# Side-chain changes in a minibinder for alanyl-tRNA synthetase

## The starting design and its pose

The starting design was an 89-residue helical minibinder directed against alanyl-tRNA synthetase, of which the target sequence may represent a single domain.

Target sequence: MADITHGTWIKDGKAVDAVYQSGVKVYGRNLITEGHDQIISSESSDYNYRVLYTKLVPGIKYNFQTIATLTGSADNLVTVSVYGSDFGVPALVKTEIVANGEVSSCQFTAPDNGEFVLIYAGKQGATSGIEANFKQIKLEIGDQTAFSIAPEDILN

Starting binder sequence: MEEYLEKLRNSKNFEEKLRILEEWREDLRREYKESGGEDRRVAEVAFEVAFAIDRFKKLYEKNKDNKKKIEEVSSKIVDELIKKVNKIN

In silico complex, binder last:
Amino acid sequence: MADITHGTWIKDGKAVDAVYQSGVKVYGRNLITEGHDQIISSESSDYNYRVLYTKLVPGIKYNFQTIATLTGSADNLVTVSVYGSDFGVPALVKTEIVANGEVSSCQFTAPDNGEFVLIYAGKQGATSGIEANFKQIKLEIGDQTAFSIAPEDILN
Amino acid sequence: MEEYLEKLRNSKNFEEKLRILEEWREDLRREYKESGGEDRRVAEVAFEVAFAIDRFKKLYEKNKDNKKKIEEVSSKIVDELIKKVNKIN
Repeated sequence: MADITHGTWIKDGKAVDAVYQSGVKVYGRNLITEGHDQIISSESSDYNYRVLYTKLVPGIKYNFQTIATLTGSADNLVTVSVYGSDFGVPALVKTEIVANGEVSSCQFTAPDNGEFVLIYAGKQGATSGIEANFKQIKLEIGDQTAFSIAPEDILN
Repeated sequence: MEEYLEKLRNSKNFEEKLRILEEWREDLRREYKESGGEDRRVAEVAFEVAFAIDRFKKLYEKNKDNKKKIEEVSSKIVDELIKKVNKIN
């Protein structure tokens, strides 16, 4: 029987990747294992970011979600981007979410060379002087489900 | 990495700085691949170098007629990069 710990599904001491009930996705494994809550302190840099280390599978659709708030921002937007292992610029995927203290999300299909998900303290190229508070960071395959802790952070 | 930091400190102009940054990114790509994609410190430096390159190219595109601005701003970008990389190391 599967157990639910902090909203995370575990069966026989092992992580569960997804749960469907009557064909509806009710749970997806959080792929972010180190830091579901992060603060990016204000700096003078226009490229003030954090790397979310995860393994992306090319061609797979992902949902990123977080609760973000910004101090010092005029537009309350956060860039979420995907970069390749070649460290090429510009980003392979670039999108924005709203930093309004509520759950905000975006979806992307992993590009062939995509390896890194970056979150910024504001819009990329305009992060100077902005502090960002991210809570409940979750990356999962497929459509959005409620926040849950990565199973690695429970089983370890 | 110290080799590239010293090259950047001694570089004379925008074009030389950009050439050094592109060479450094190529070495960082190779080093990261050789680590099996596991060396996070190398990845951090590689992103800083990549973003500096992006800033150089945008600076040039927007300021082609203002060589003085190109040289002043690119020097500041390199100074910022050196500080960031030293914190990573």

All structures and outcomes were computed rather than measured, so the predicted effects on binding may be mistaken.

The binder's helix 3 lay across target strands bearing Y49, V51, Y83, F116 and L118, and reached the loop residues Y47, F87 and V89. Its F47 and F51 made broad nonpolar contacts there, while its A43, A46 and A50 surrounded the target's F87. From helix 2, the binder's R25 and R29 hydrogen-bonded to the backbone of that same loop, and its Y32 to the target's E115.

Each design was made from, and compared with, the best one so far, called the reference. Mutations always refer to the binder.

## The nonpolar face of helix 3 and its border

With F47Y, the design underperformed the reference by a wide margin in silico. The binder's phenylalanine had packed against the target's Y49, V51, Y83, F87, F116 and L118. Tyrosine kept all but V51, and the binder's Y32 and R40 lost their polar links to the target's E115 and E34. The added hydroxyl found no hydrogen-bond partner, which suggests that a polar group was costly in this nonpolar pocket.

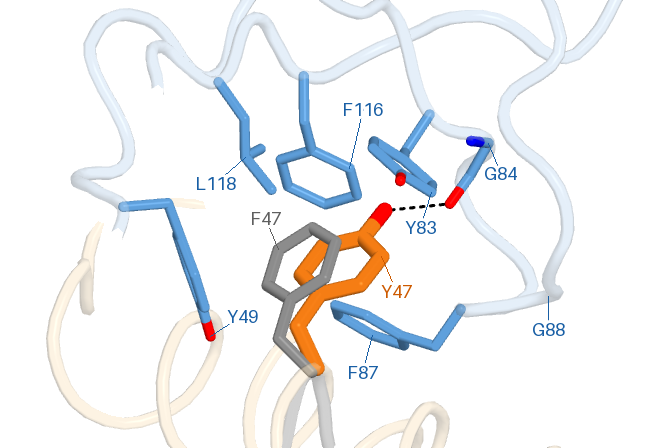
F47Y is shown among the target's Y49, Y83, F87, F116 and L118, with the old side chain in gray, the new one in orange and target residues in blue. Throughout, dashed lines are the polar contacts of just the one model drawn; the text follows the consensus of the predictions, so the two can differ.

A50M performed on a par with the reference, which was retained. Alanine at this helix 3 position had touched only the target's F87, whereas the longer, flexible methionine also reached Y83, G88 and V89. There was evidently room for it, but the extra packing brought no clear predicted gain.

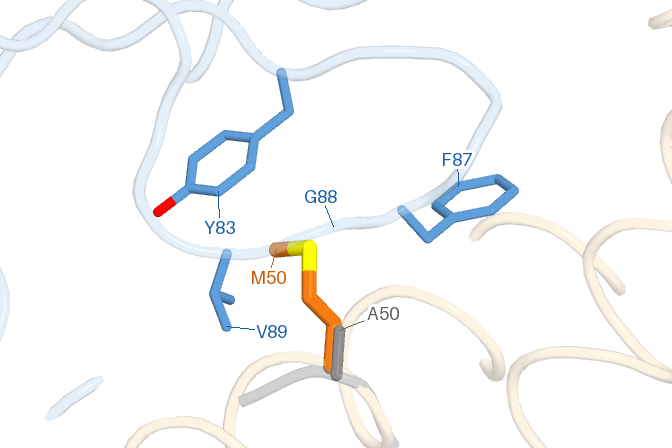
A50M is shown beside the target's Y83, F87, G88 and V89.

E44K likewise left computed performance essentially unchanged and was not kept. The helix 3 glutamate had only grazed the target's Y49 and Y53. Lysine packed on Y49 but brought a positive charge near the target's R50, and the binder's R40 lost its salt bridge. These effects may have cancelled, or all been small.

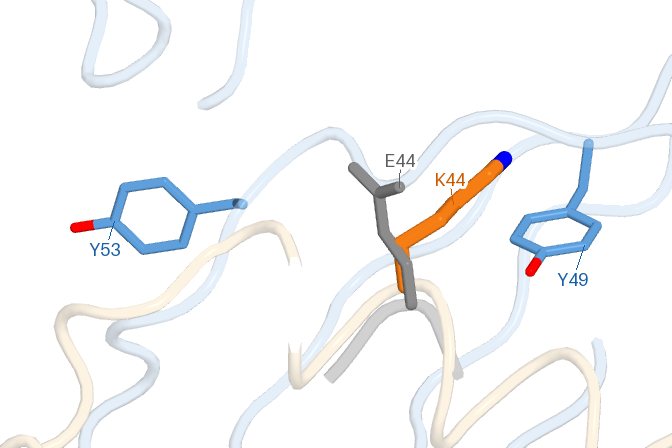
E44K is shown near the target's Y49 and Y53.

The F47Q design underperformed severely in silico. It yielded no reliable pose, so its contacts could not be read. Glutamine replaces the flat, hydrophobic ring with an amide that needs hydrogen-bond partners, a probable mismatch for the pocket around the target's Y83, F116 and L118.

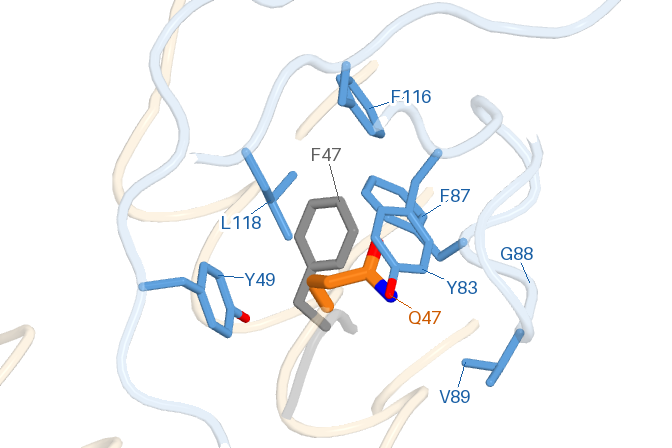
F47Q is shown with the target's Y49, Y83, F87, F116 and L118.

F51V also heavily underperformed the reference. A turn along helix 3 from F47, this phenylalanine had spanned the target's Y47, Y49, Y83, V89 and L118, but valine reached only Y47. Its short, β-branched side chain probably left too much of the surface uncovered, and valine is also less suited to a helix.

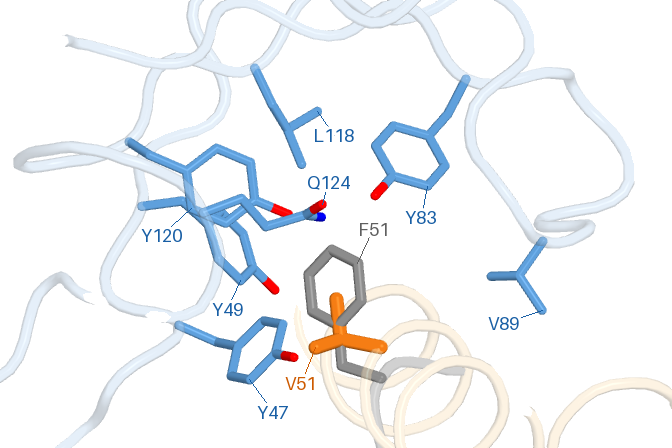
F51V is shown against the target's Y47, Y49, Y83, V89 and L118.

## The polar rim and the loop around the target's F87

Combining E44D, D54R and K84Y gave a design that greatly underperformed in silico. The binder's D44 remained marginal to the interface. At position 54 of helix 3, arginine packed on the target's V89 and P90 but lacked the aspartate's hydrogen bond to the target's Y47. On helix 4, tyrosine made no lasting contact where lysine had bonded to the target's S45. The loss could not be assigned to any one mutation.

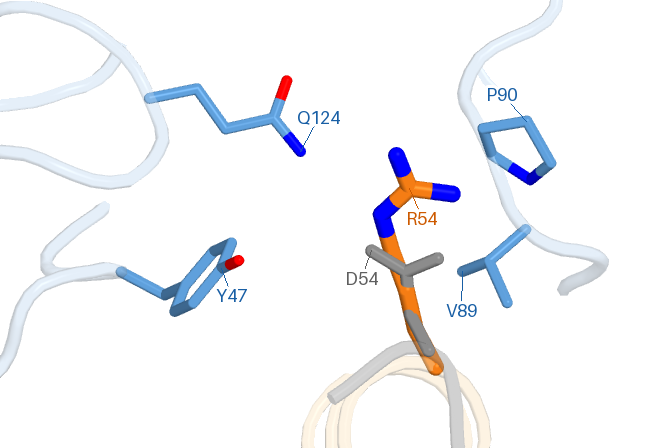
D54R is shown with the target's Y47, V89, P90 and Q124.

R29P, E38D and F47M together underperformed the reference. The binder's P29 touched the target's F87 but gave up arginine's bond to the D86 backbone, and proline may also have strained helix 2. In a binder loop, D38 gained a hydrogen bond to the target's T54 and packed on K55. Methionine at 47 held the target's Y49, Y83 and L118 but lost V51, F87 and F116. The emptier pocket was a plausible cause, though not an isolated one.

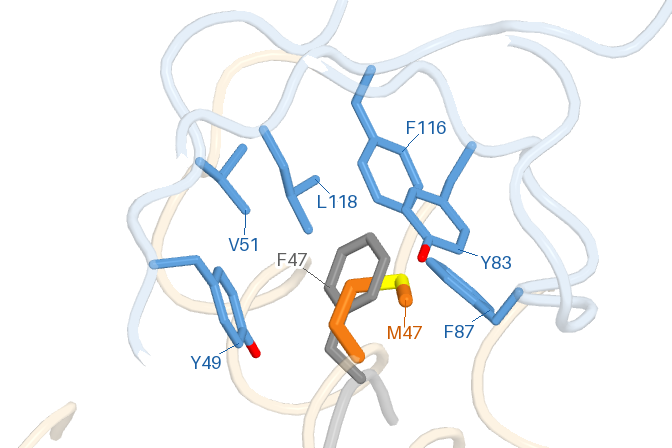
F47M is shown among the target's Y49, V51, Y83, F87, F116 and L118.

On its own, D54V underperformed in silico. Valine still packed on the target's V89 but could not hydrogen-bond to its Y47, and the binder's R25 and R29 lost their bonds to the target's loop backbone. This edge of the interface appeared to suit a small polar side chain better than a branched hydrophobic one.

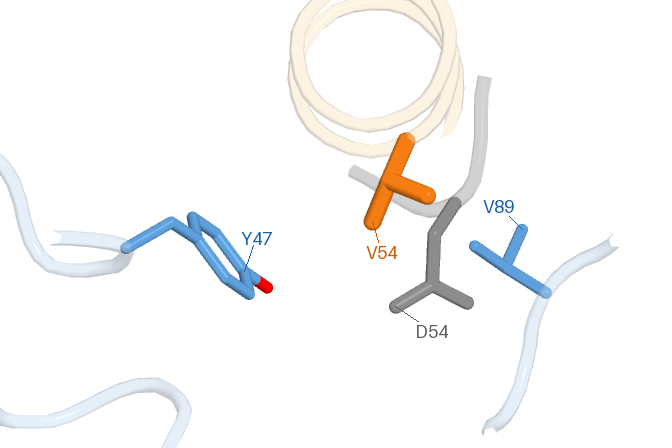
D54V is shown beside the target's Y47 and V89.

A design carrying A43L, F51Y and K84L roughly matched the reference and did not replace it. The binder's L43 added the target's V51 to alanine's contacts with F87 and F116. Tyrosine at 51 kept the target's Y47 and Y49 and traded Y83, V89 and L118 for packing and a hydrogen bond with Y120. The binder's L84 had no stable partner. A hydroxyl thus seemed acceptable at 51, where it could be satisfied, although the other mutations may have masked a cost.

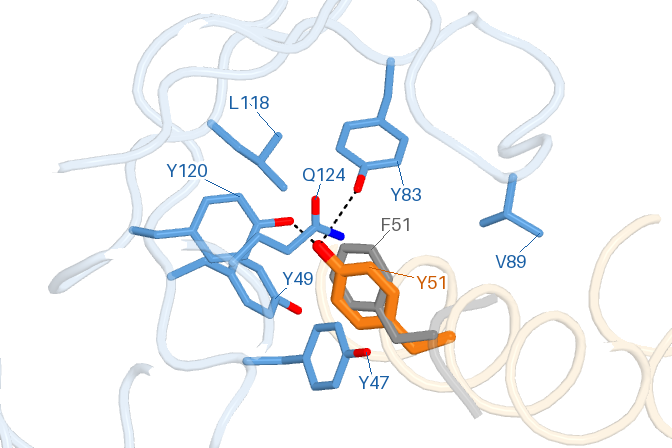
F51Y is shown with the target's Y47, Y49, Y83, L118 and Y120.

A50Q underperformed the reference in silico. Glutamine packed on the target's V89 instead of F87, and the binder's R25 also lost hold of F87. Since the similarly sized methionine had been tolerated, the polar amide was a likelier problem than bulk.

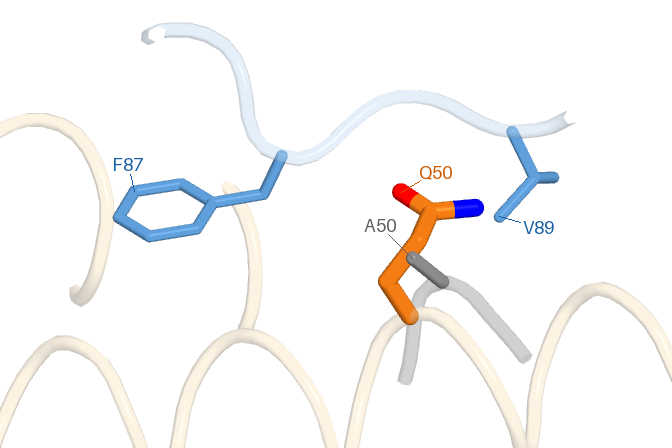
A50Q is shown next to the target's F87 and V89.

K84E made no appreciable difference in silico and was set aside. Reversing the charge removed the hydrogen bond to the target's S45 and supplied no persistent contact in its place, so that helix 4 bond probably contributed little.

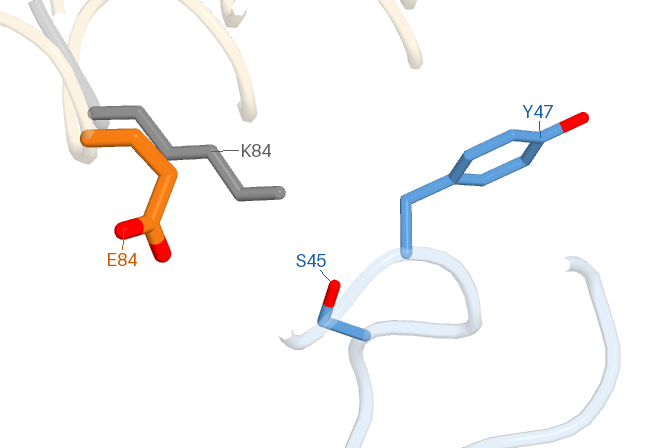
K84E is shown near the target's S45 and Y47.

## Along the length of helix 3

The combination of R40I, F47N and A50L drastically underperformed in silico. No trustworthy pose emerged. The binder's R40 had paired with the target's E34 and packed on Y53, and its A50 had touched F87, but the fate of these contacts was unknown. By analogy with F47Q, the small, polar asparagine was the leading suspect.

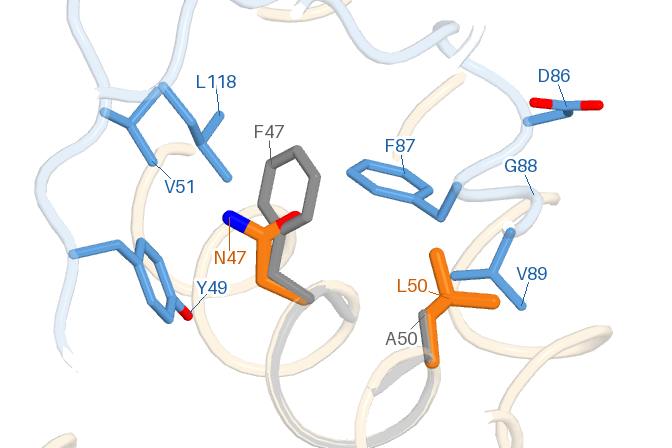
F47N and A50L, laid onto the earlier design's pose, are shown with the target's Y49, V51, F87, V89 and L118.

A43M outperformed the reference in silico and took its place. Methionine kept alanine's contacts with the target's F87 and F116 and extended to V51 and T54, presumably filling spare space beside the binder's F47. Leucine had also reached the target's V51, but its own effect was never isolated. The gain came although the binder's R29 and Y32 lost their hydrogen bonds to the target's D86 and E115, suggesting that these were dispensable.

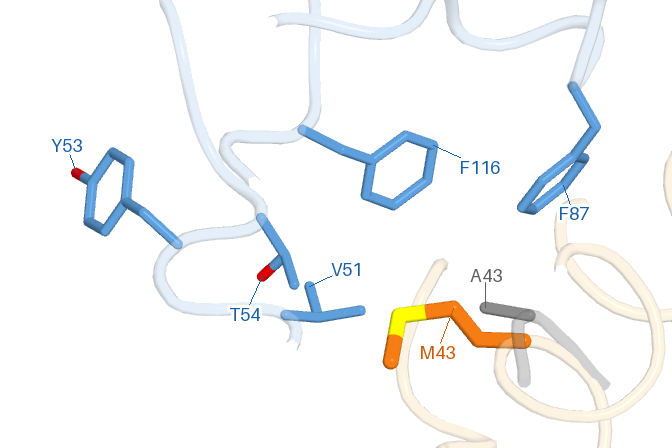
A43M is shown among the target's V51, Y53, T54, F87 and F116.

Added to this reference, K62E performed about equally and was not carried forward. Neither lysine nor glutamate made sustained contact with the target from this part of helix 3, consistent with the indifference to charge.

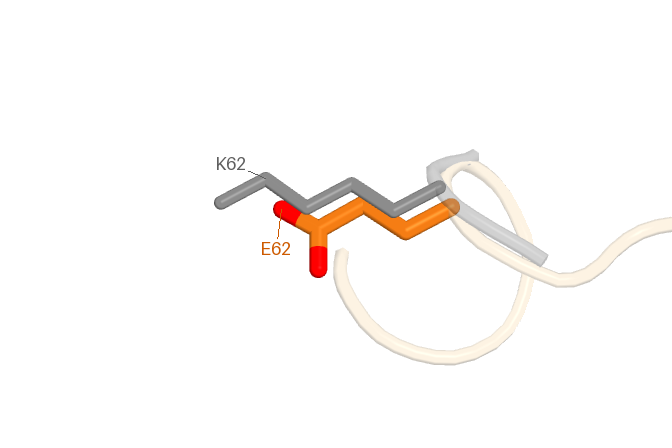
K62E is shown with no target residue close enough to be drawn.

With A46V, F47I and K58Q, the design underperformed in silico. Valine at 46 touched the target's F87, as alanine had. Isoleucine at 47 retained only the target's Y49 and F87, and the binder's M43 slipped off F87. Glutamine at 58 merely brushed the target's Y47, to which lysine had hydrogen-bonded in the reference. The lost pocket contacts agreed with a need for phenylalanine at 47, though the other mutations may have contributed.

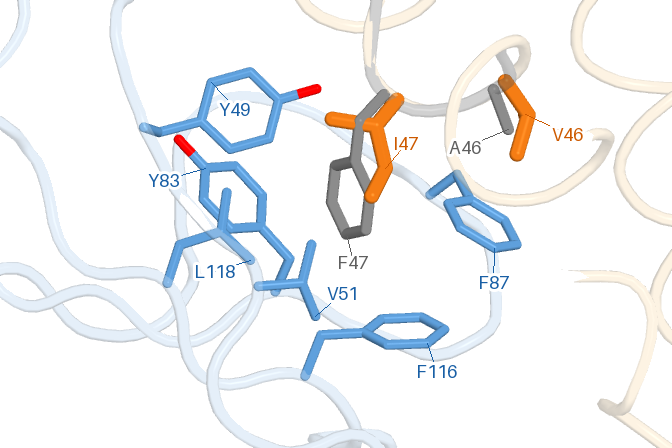
F47I and A46V are shown with the target's Y49, V51, Y83, F87, F116 and L118.

R29A, A50M and F51L jointly outperformed the reference in silico, and all were kept. Alanine at 29 preserved packing on the target's D86 and F87, while the binder's R25 moved its backbone hydrogen bond from F87 to D86. Methionine at 50 packed on the target's Y83, F87 and V89, where alanine had made only glancing contact. Leucine at 51 released the target's Y83 and L118 but, unlike valine, held both Y47 and Y49. The binder's D54 and K58 lost their bonds to the target's Y47, and K58 approached the like-charged K94. Methionine may have compensated for the smaller leucine at the target's Y83, but no mutation could be credited alone, and A50M had earlier been neutral.

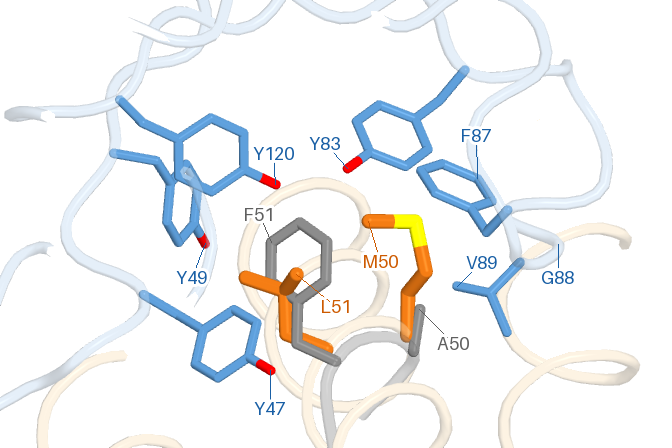
F51L and A50M are shown with the target's Y47, Y49, Y83, F87 and V89.

## What the target asks of a binder

The best design overall carried R29A, A43M, A50M and F51L. It far outperformed the starting design in silico, and its interface was predicted with confidence.

Final binder sequence: MEEYLEKLRNSKNFEEKLRILEEWREDLAREYKESGGEDRRVMEVAFEVMLAIDRFKKLYEKNKDNKKKIEEVSSKIVDELIKKVNKIN

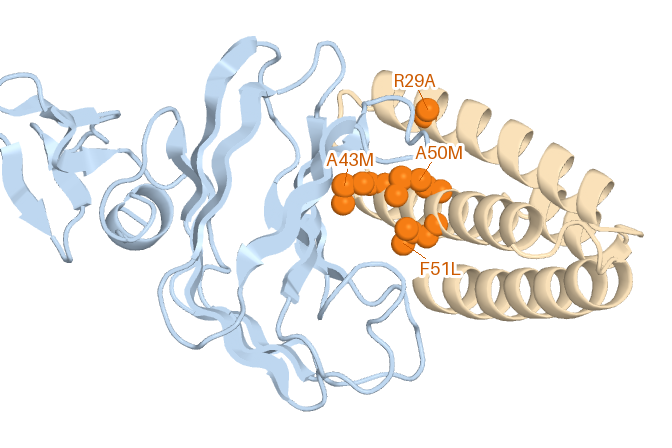
The final complex is shown with the target in pale blue, the binder in pale orange and the side chains that differ from the start as orange spheres.

The predictions favored a continuous hydrophobic face on helix 3, centered on phenylalanine at binder position 47 in the pocket formed by the target's Y49, V51, Y83, F87, F116 and L118. Every design that replaced it underperformed. They also favored methionine at 43, reaching the target's V51, F87 and F116. Position 51 appeared to need enough length to cover the target's Y47 and Y49, and leucine served there in the company of methionine at 50 and alanine at 29.

Around this core, the binder's R25, A29, Y32, A46 and M50 enclosed the target's F87, and its E48 bonded to the target's Y49, although R25, Y32 and E48 were never varied. Aspartate was preferred at binder position 54, where it finally bonded to the target's Q124. Charge reversals at 44, 62 and 84 mattered little. The predictions argued against polar or smaller side chains at 47, glutamine at 50, and valine at 51 or 54.